# Computational notebook: a nanobody against the HMA domain-containing protein of *Mesonia hippocampi*

Target, HMA domain-containing protein from *Mesonia hippocampi*: MIVAIFKTDIVQEKEAQEIVDQLKNKLPAYEINFDLEDCDNILRVYGTSDKTNFVVRFMSNMGFQCVPIL

Starting nanobody, numbered sequentially along the chain: QVQLQESGGGSVQAGGSLRLSCVASGSISSIIVEDWYRQAPGKQRELVAGIILGRWTIYGDFVKGRFTISRDNAKNTVYLQMDSLKPEDTAVYYCAAITKTSSGSQYPYWGHGTQVTVSS

The predicted pose of the binder on its target:
Amino acid sequence: MIVAIFKTDIVQEKEAQEIVDQLKNKLPAYEINFDLEDCDNILRVYGTSDKTNFVVRFMSNMGFQCVPIL
Amino acid sequence: QVQLQESGGGSVQAGGSLRLSCVASGSISSIIVEDWYRQAPGKQRELVAGIILGRWTIYGDFVKGRFTISRDNAKNTVYLQMDSLKPEDTAVYYCAAITKTSSGSQYPYWGHGTQVTVSS
């Protein structure tokens, strides 16, 4: 099990929920959590393998910044 | 190796509050994530709250501001303050931690769980 943590520029709750839903579709067995209460807009991805590069590419294609912090 | 011990569970009436504690011991300097999970009978285990690198907090969708995770660094203890409790919060609550080694490998550790029962 591998946790990956990202700082993002997503600030709208609706956008965060859409990203969570789409990531869950691509990674159905993964825990995907967003916290927009903190100024760093943290995304957590936890599952069986390291998806850091996949998540960075996915977020970039959606037009968002996504910086791994682990 | 990390050992986790939960405490603070019990029975409370709806609308009440409880504070869970999780004391970590062993190779605690390698911990990168500290979580609370819960599991009700017949349901999947679900994330309640987490602390990332002792700094950033995350919450499950169902928490809706009712629970607060915090840490006392001097005691190596993670707390879950649970307010406005509802009968649906009845579950076994588990403390969990993830370590990361110098080689980059990650390892999960789990406590034994503490029962929380919320009666109407």

Every structure and every outcome below was computed; no experiment stands behind any of them.

## 1. p.Leu53Asn and p.Tyr59Asp

The modeled complex suggested that p.Leu53Asn with p.Tyr59Asp, both in CDR2, loosened binding to the target compared with the starting design, which was kept. Leu53 had rested against target Leu70, and Asn53 only grazed it. Tyr59 had brushed target Asn33. Asp59 formed a backbone hydrogen bond to target Asp35, but its acidic side chain lay near target Asp35 and Glu37. Repulsion between like charges probably contributed.

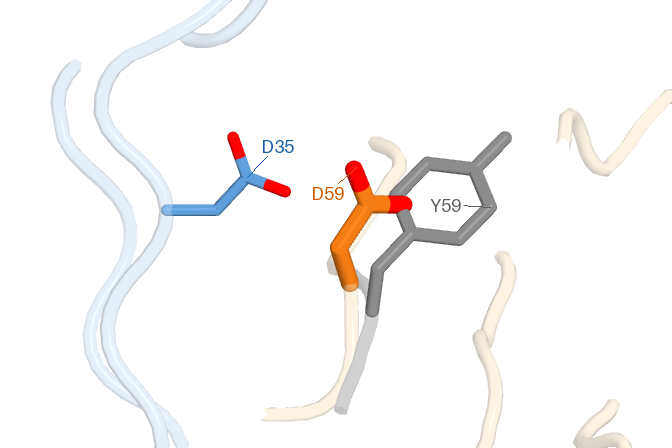
Close-up of p.Tyr59Asp, with the old side chain gray, the new one orange and target Asp35 blue. These views use one predicted model apiece and draw its polar contacts as dashes; the text follows the consensus of the predictions, so the two can differ.

## 2. p.Gly50Ser and p.Pro108Glu

Under p.Gly50Ser (CDR2) with p.Pro108Glu (CDR3), the interface with the target was predicted to become stronger, and both substitutions were carried forward. Position 50 touched target Arg44 only lightly before and after. Pro108 had made slight contact with target Tyr46, whereas Glu108 lay against Met1 and Tyr46 and hydrogen-bonded to Tyr46. That added polar contact may explain the gain, though the pair was not separated.

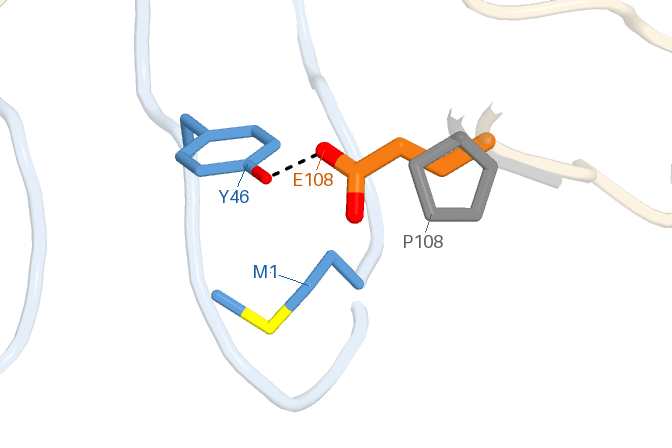
Close-up of p.Pro108Glu with target Met1 and Tyr46.

## 3. p.Asp35Asn and p.Ser50Thr

Predicted affinity class for p.Asp35Asn (CDR1) with p.Ser50Thr (CDR2): about unaltered. The best design so far stayed in place. Asp35 had formed a salt bridge with target Arg44; neutral Asn35 could not, and touched it only lightly. Thr50 made firmer contact with the same arginine than Ser50 had. One change may have offset the other.

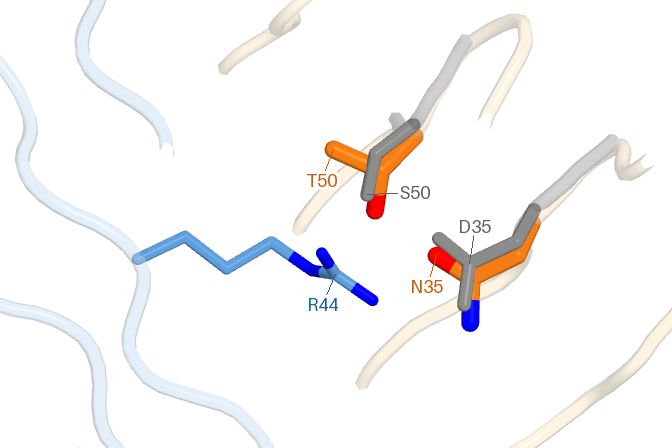
Close-up of p.Ser50Thr and p.Asp35Asn with target Arg44.

## 4. p.Ser50Asn, p.Ile52Arg and p.Thr57Leu

The modeled complex suggested that p.Ser50Asn, p.Ile52Arg and p.Thr57Leu, all in CDR2, loosened binding to the target by a large margin, so none was kept. In the best design so far, Ile52 sat against target Ile5, while Ser50 and Thr57 lightly touched Arg44 and Asp35. The variant gave no reliable placement, so its new contacts cannot be read. A charged arginine was probably a poor substitute beside Ile5.

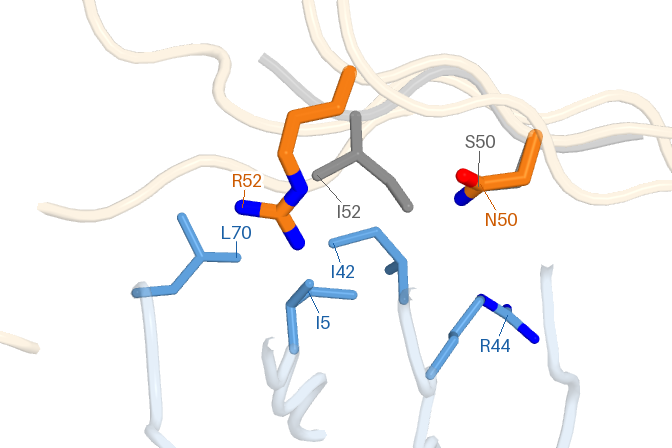
Close-up of p.Ile52Arg and p.Ser50Asn, laid onto the earlier design's pose, with target Ile5, Ile42, Arg44 and Leu70.

## 5. p.Val33Leu, p.Ser50Asn, p.Ile52Leu and p.Ile98Leu

Under p.Val33Leu (CDR1), p.Ser50Asn and p.Ile52Leu (CDR2), and p.Ile98Leu (CDR3), the interface with the target was predicted to become far weaker. The variant was dropped. Val33 had lightly touched target Val3 and Leu70, Ile52 had rested on Ile5, and Ile98 had lain against Val3 and Tyr46. All three replacements stayed greasy, so hydrophobicity alone evidently did not secure the result. The model was too uncertain to show which change mattered.

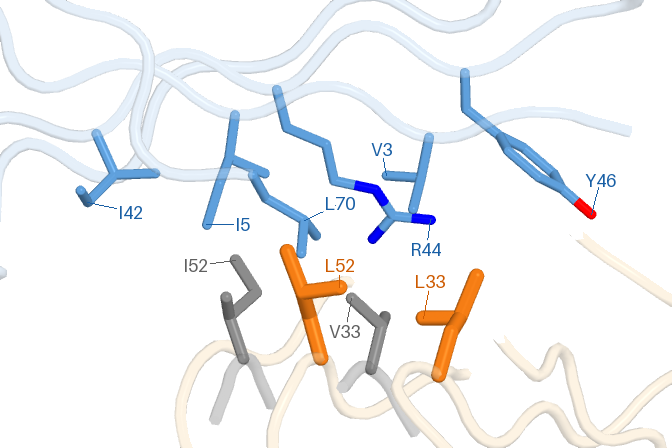
Close-up of p.Ile52Leu and p.Val33Leu with target Val3, Ile5, Ile42, Arg44, Tyr46 and Leu70.

## 6. p.Ser50Gly, p.Ile58Phe, p.Lys100Leu and p.Glu108Asp

Predicted affinity class for p.Ser50Gly and p.Ile58Phe (CDR2) with p.Lys100Leu and p.Glu108Asp (CDR3): compromised. The best design so far was retained. Phe58 kept the contacts with target Asn33, Ile42 and Arg44 and added Phe34 and Asp35. Asp108 still hydrogen-bonded to Tyr46. Lys100, however, had hydrogen-bonded to the backbone of Leu70, which Leu100 could not do through its nonpolar side chain. That loss may have counted, but four changes came together.

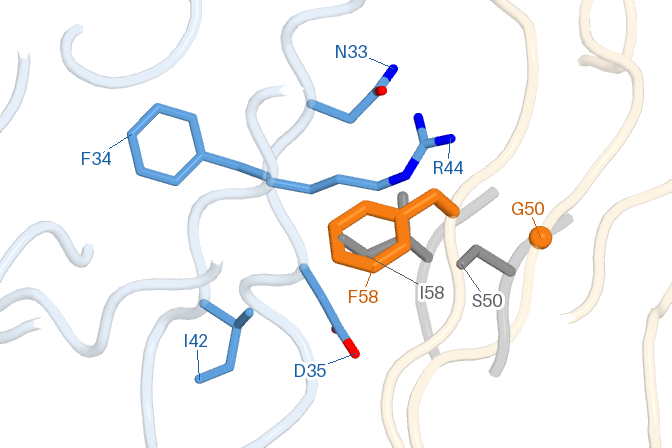
Close-up of p.Ile58Phe and p.Ser50Gly with target Asn33, Phe34, Asp35, Ile42 and Arg44.

## 7. p.Asp35Pro, p.Ser50Asn, p.Ile58Asn and p.Ile98Ser

The modeled complex suggested that p.Asp35Pro (CDR1), p.Ser50Asn and p.Ile58Asn (CDR2), and p.Ile98Ser (CDR3) greatly loosened binding to the target. None was carried forward. The set replaced the acid facing target Arg44 and two greasy side chains, Ile58 beside Asn33, Ile42 and Arg44, and Ile98 beside Val3 and Tyr46. Losing charge and hydrophobic surface together is a likely cause, although the predicted placement was unreliable.

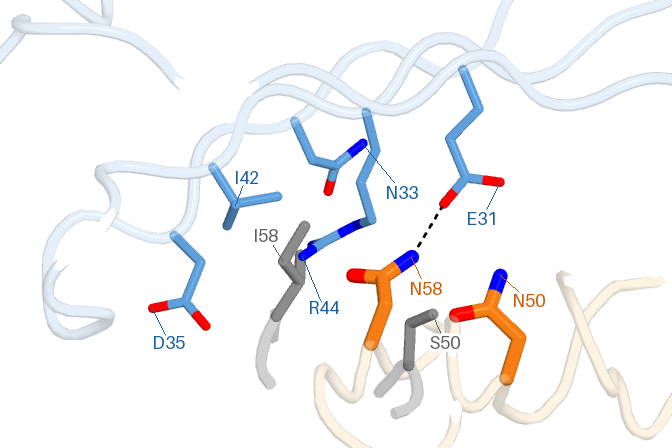
Close-up of p.Ile58Asn and p.Ser50Asn with target Glu31, Asn33, Asp35, Ile42 and Arg44.

## 8. p.Ile32Val, p.Asp35Glu and p.Ile58Leu

Under p.Ile32Val and p.Asp35Glu (CDR1) with p.Ile58Leu (CDR2), the interface with the target was predicted to become stronger, and all three substitutions were adopted. Val32 still rested on target Leu70, and Glu35 preserved the salt bridge with Arg44. Leu58 kept its predecessor's neighbors and added Asp35. Each change conserved the side chain's character, which may be why the contacts survived; the source of the gain was not isolated.

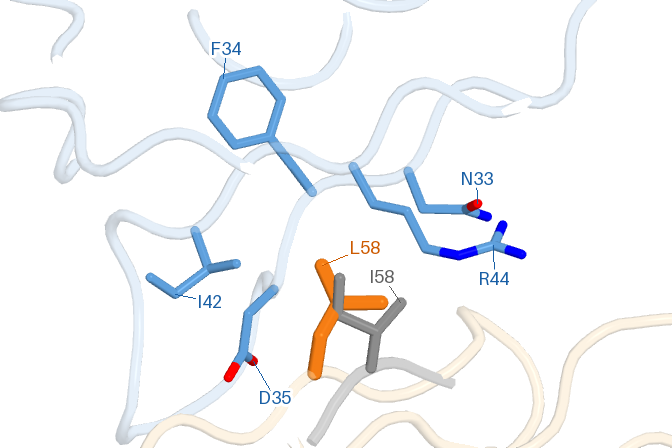
Close-up of p.Ile58Leu with target Asn33, Phe34, Asp35, Ile42 and Arg44.

## 9. p.Ile28Thr, p.Glu35Asp, p.Leu58Met and p.Glu108Pro

Predicted affinity class for p.Ile28Thr and p.Glu35Asp (CDR1), p.Leu58Met (CDR2) and p.Glu108Pro (CDR3): compromised. The best design so far remained. Position 28 had no stable target contact either way. Met58 kept Leu58's contacts and added Phe34, but Asp35 only grazed Arg44. Pro108 lost the hydrogen bond to target Tyr46, having no side-chain group to form one, which probably hurt.

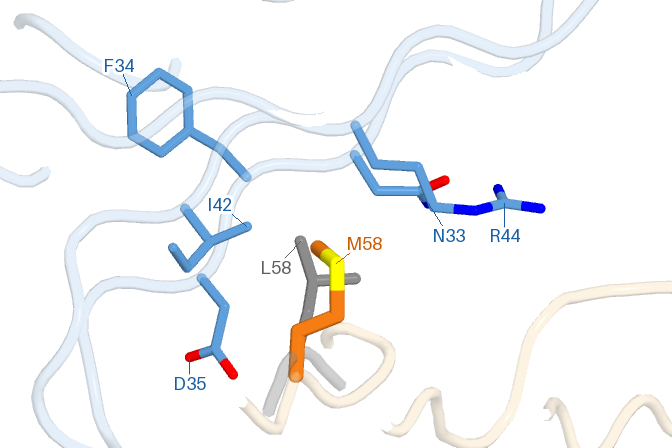
Close-up of p.Leu58Met with target Asn33, Phe34, Asp35, Ile42 and Arg44.

## 10. p.Ile98Met and p.Gln106Phe

The modeled complex suggested that p.Ile98Met with p.Gln106Phe, both in CDR3, loosened binding to the target, and neither was kept. Met98 lay against target Val3 and Tyr46, where Ile98 had mainly met Val3. Gln106 had rested on Ile2 and hydrogen-bonded to the backbone of Val3. Phe106 covered both residues but lost that bond. Its nonpolar side chain could not replace it, a plausible cost.

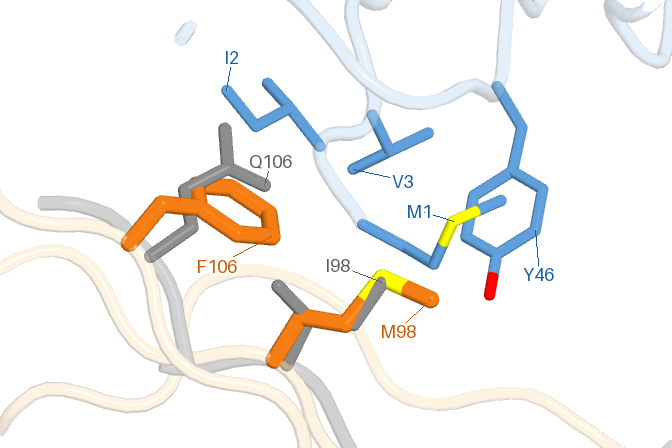
Close-up of p.Gln106Phe and p.Ile98Met with target Met1, Ile2, Val3 and Tyr46.

## 11. p.Glu35Asp, p.Trp56Tyr, p.Thr57Lys and p.Leu58Ile

Under p.Glu35Asp (CDR1) with p.Trp56Tyr, p.Thr57Lys and p.Leu58Ile (CDR2), the interface with the target was predicted to become stronger. All four were carried forward. Tyr56 kept its contacts with target Ile42 and Ile69 and exchanged Lys7 for Asp40. Ile58 stayed on Asp35, Ile42 and Arg44, while Asp35 of the binder made only light contact with Arg44. Lys57 put a positive charge near the target's acidic Asp35, a possible help, though they barely met.

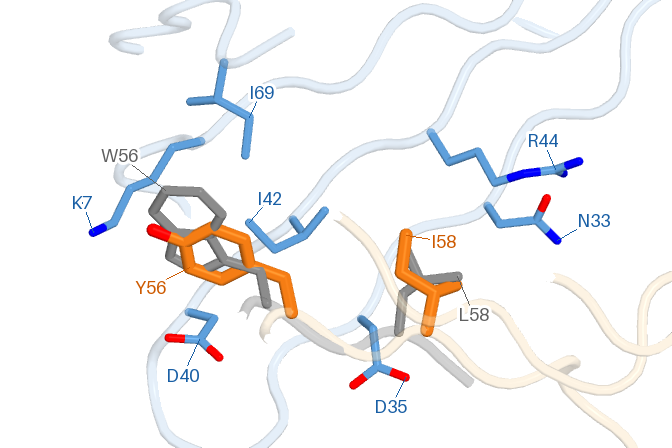
Close-up of p.Leu58Ile and p.Trp56Tyr with target Lys7, Asn33, Asp35, Asp40, Ile42, Arg44 and Ile69.

## 12. p.Ile52Leu, p.Leu53Ile, p.Tyr56Leu and p.Tyr59Phe

Predicted affinity class for p.Ile52Leu, p.Leu53Ile, p.Tyr56Leu and p.Tyr59Phe, all in CDR2: severely compromised. The best design so far stood. Leu52 left target Ile5, Ile53 lost Leu70, and Phe59 lost the backbone hydrogen bond to Asp35. Leu56 kept Ile42 but not Asp40 or Ile69; replacing an aromatic ring with a smaller side chain may explain that part.

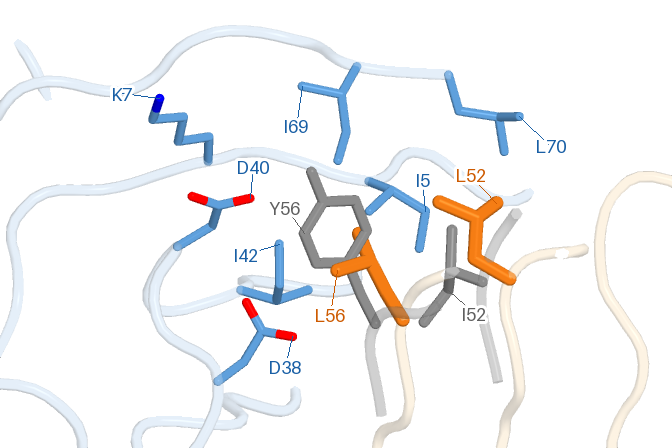
Close-up of p.Tyr56Leu and p.Ile52Leu with target Ile5, Lys7, Asp38, Asp40, Ile42, Ile69 and Leu70.

## 13. p.Ser50Gly, p.Tyr56Trp, p.Lys57Thr and p.Ile98Val

The modeled complex suggested that p.Ser50Gly, p.Tyr56Trp and p.Lys57Thr (CDR2) with p.Ile98Val (CDR3) greatly loosened binding to the target. All were set aside. Trp56 actually gained contacts with target Lys7 and Asp38 and a hydrogen bond to Asp40. Val98 kept Val3 but lost Tyr46, consistent with its smaller side chain. These contacts do not account for so large a drop.

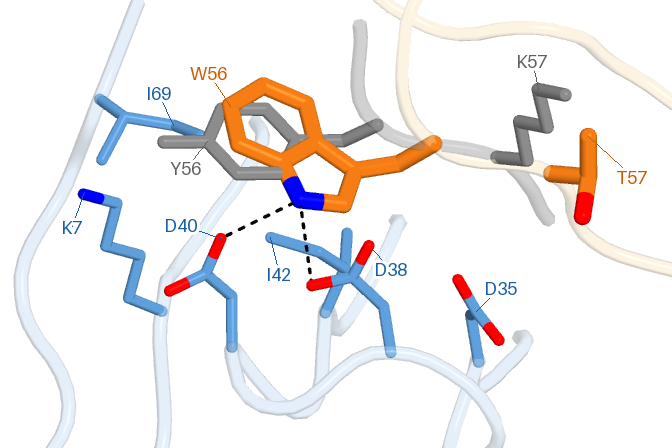
Close-up of p.Tyr56Trp and p.Lys57Thr with target Lys7, Asp35, Asp38, Asp40, Ile42 and Ile69.

## 14. p.Ile58Trp and p.Ile98Val

Under p.Ile58Trp (CDR2) with p.Ile98Val (CDR3), the interface with the target was predicted to become far weaker, and the best design so far was unchanged. Trp58 gained target Asn33 and Phe34, including a hydrogen bond to the backbone of Phe34, but gave up Ile42 and Arg44. Val98 again lost Tyr46. Tryptophan's bulk may have suited this site poorly, though the two changes were not tested apart.

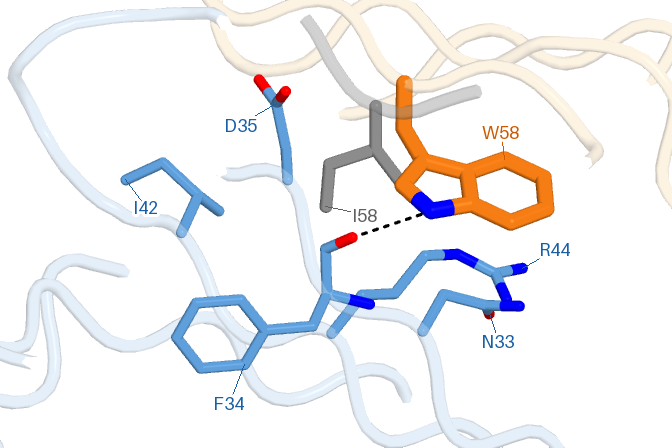
Close-up of p.Ile58Trp with target Asn33, Phe34, Asp35, Ile42 and Arg44.

## 15. p.Val33Ile, p.Leu53Ile and p.Ile58Val

Predicted affinity class for p.Val33Ile (CDR1) with p.Leu53Ile and p.Ile58Val (CDR2): compromised. None was retained. Ile33 made firmer contact with target Val3 and Leu70 and reached Ile5. Ile53, by contrast, only skimmed Leu70, and Val58 gained Asn33 but lost Arg44. The smaller valine may have covered less of the site, outweighing what Ile33 added.

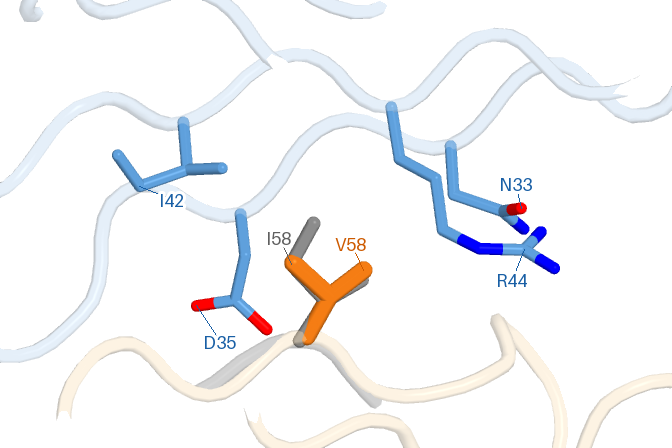
Close-up of p.Ile58Val with target Asn33, Asp35, Ile42 and Arg44.

## 16. p.Leu53Gln, p.Ile58Leu, p.Tyr59Arg and p.Glu108Lys

The modeled complex suggested that p.Leu53Gln, p.Ile58Leu and p.Tyr59Arg (CDR2) with p.Glu108Lys (CDR3) loosened binding to the target, so the variant was not adopted. Gln53 stayed on target Leu70 and hydrogen-bonded to the backbone of Ile69; Arg59 formed salt bridges with Asp35 and Glu37. Lys108, however, lost the hydrogen bond to Tyr46 and sat near the like-charged Arg44, a probable penalty.

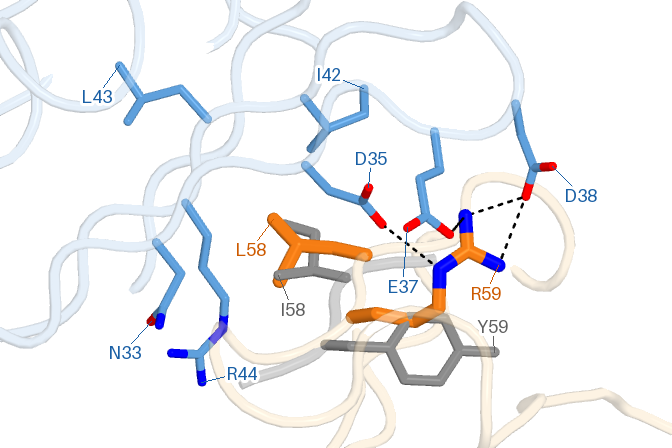
Close-up of p.Ile58Leu and p.Tyr59Arg with target Asn33, Asp35, Glu37, Asp38, Ile42, Leu43 and Arg44.

## 17. p.Ile52Trp, p.Tyr56Met, p.Lys57Asn and p.Gln106Val

Under p.Ile52Trp, p.Tyr56Met and p.Lys57Asn (CDR2) with p.Gln106Val (CDR3), the interface with the target was predicted to become far weaker. The best design so far was kept. Ile52 had lain against target Ile5, Tyr56 against Asp40, Ile42 and Ile69, and Gln106 had hydrogen-bonded to the backbone of Val3. Valine could not supply that last bond, one likely loss. The pose was too doubtful to say more.

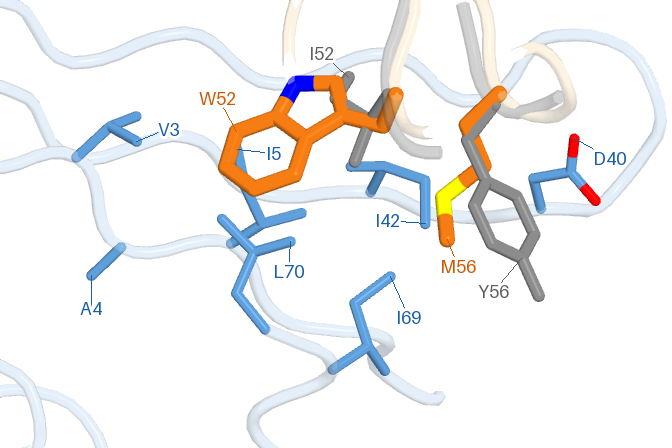
Close-up of p.Tyr56Met and p.Ile52Trp, laid onto the earlier design's pose, with target Val3, Ala4, Ile5, Asp40, Ile42, Ile69 and Leu70.

## 18. p.Ile28Thr, p.Ser102Ala and p.Tyr107Phe

Predicted affinity class for p.Ile28Thr (CDR1) with p.Ser102Ala and p.Tyr107Phe (CDR3): about unaltered. The best design so far was left as it was. None of the three positions held a stable contact with the target before or after, which probably explains the flat result.

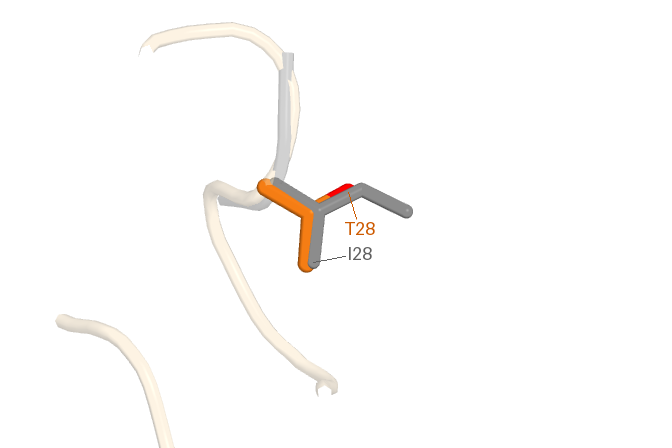
Close-up of p.Ile28Thr, with no target residue close enough to be drawn.

## 19. p.Val32Ile, p.Ser50Gly and p.Lys100Leu

The modeled complex suggested that p.Val32Ile (CDR1), p.Ser50Gly (CDR2) and p.Lys100Leu (CDR3) tightened binding to the target, and all three were carried forward. Ile32 still rested on target Leu70. Leu100 gave up Lys100's hydrogen bond to the backbone of Leu70. Elsewhere, Asp35 regained its salt bridge with Arg44, and Ile52 also met Arg44. The restored charge pairing may have helped, but no single substitution can be credited.

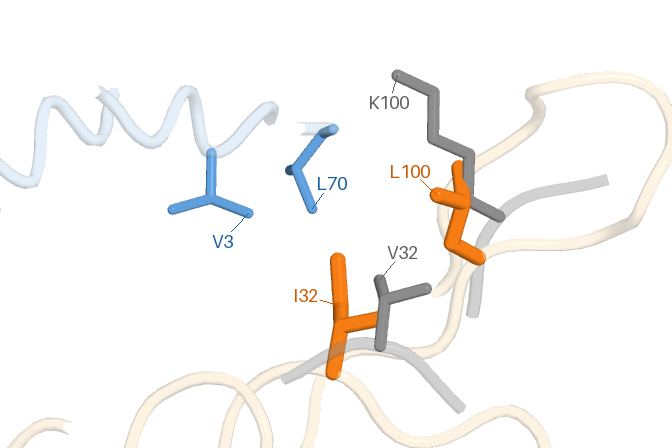
Close-up of p.Val32Ile and p.Lys100Leu with target Val3 and Leu70.

## Final design

This last variant was the overall best, predicted to bind far more strongly than the start. Its net substitutions were p.Trp56Tyr, p.Thr57Lys, p.Lys100Leu and p.Pro108Glu.

Final design: QVQLQESGGGSVQAGGSLRLSCVASGSISSIIVEDWYRQAPGKQRELVAGIILGRYKIYGDFVKGRFTISRDNAKNTVYLQMDSLKPEDTAVYYCAAITLTSSGSQYEYWGHGTQVTVSS

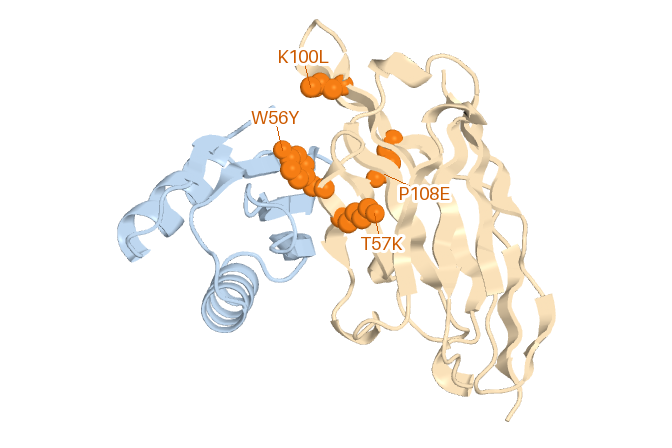
The whole final complex, with the target pale blue, the binder pale orange and the side chains that differ from the start as orange spheres.

## What this target wants from a binder

The predictions favored a greasy core ringed by polar and charged contacts. Ile52 against target Ile5, Leu53 near Leu70, and Ile98 against Val3 and Tyr46 were best left alone: every replacement tried there came in a weaker variant, even similar aliphatics. Val33 followed the same pattern. Position 58 accepted Ile or Leu in improved designs, while Asn, Val, Met, Phe and Trp appeared only in weaker ones.

Around that core, an acid at position 35 suited target Arg44, although Asn was roughly neutral alongside p.Ser50Thr. Position 56 favored an aromatic side chain near Asp40 and Ile42; Tyr arrived with a gain, and going back to Trp came with a large loss. Lys57 fit the acidic surroundings, Gln106 held the backbone of Val3, and Glu108 reached Tyr46 better than Pro or Lys did.

The predictions advised against Asn at position 50, an acid at position 59 and a positive charge at position 108. Leu100 remained ambiguous, appearing in both a weaker and a stronger variant. Since substitutions always came in groups, these are leanings for single positions, not proofs.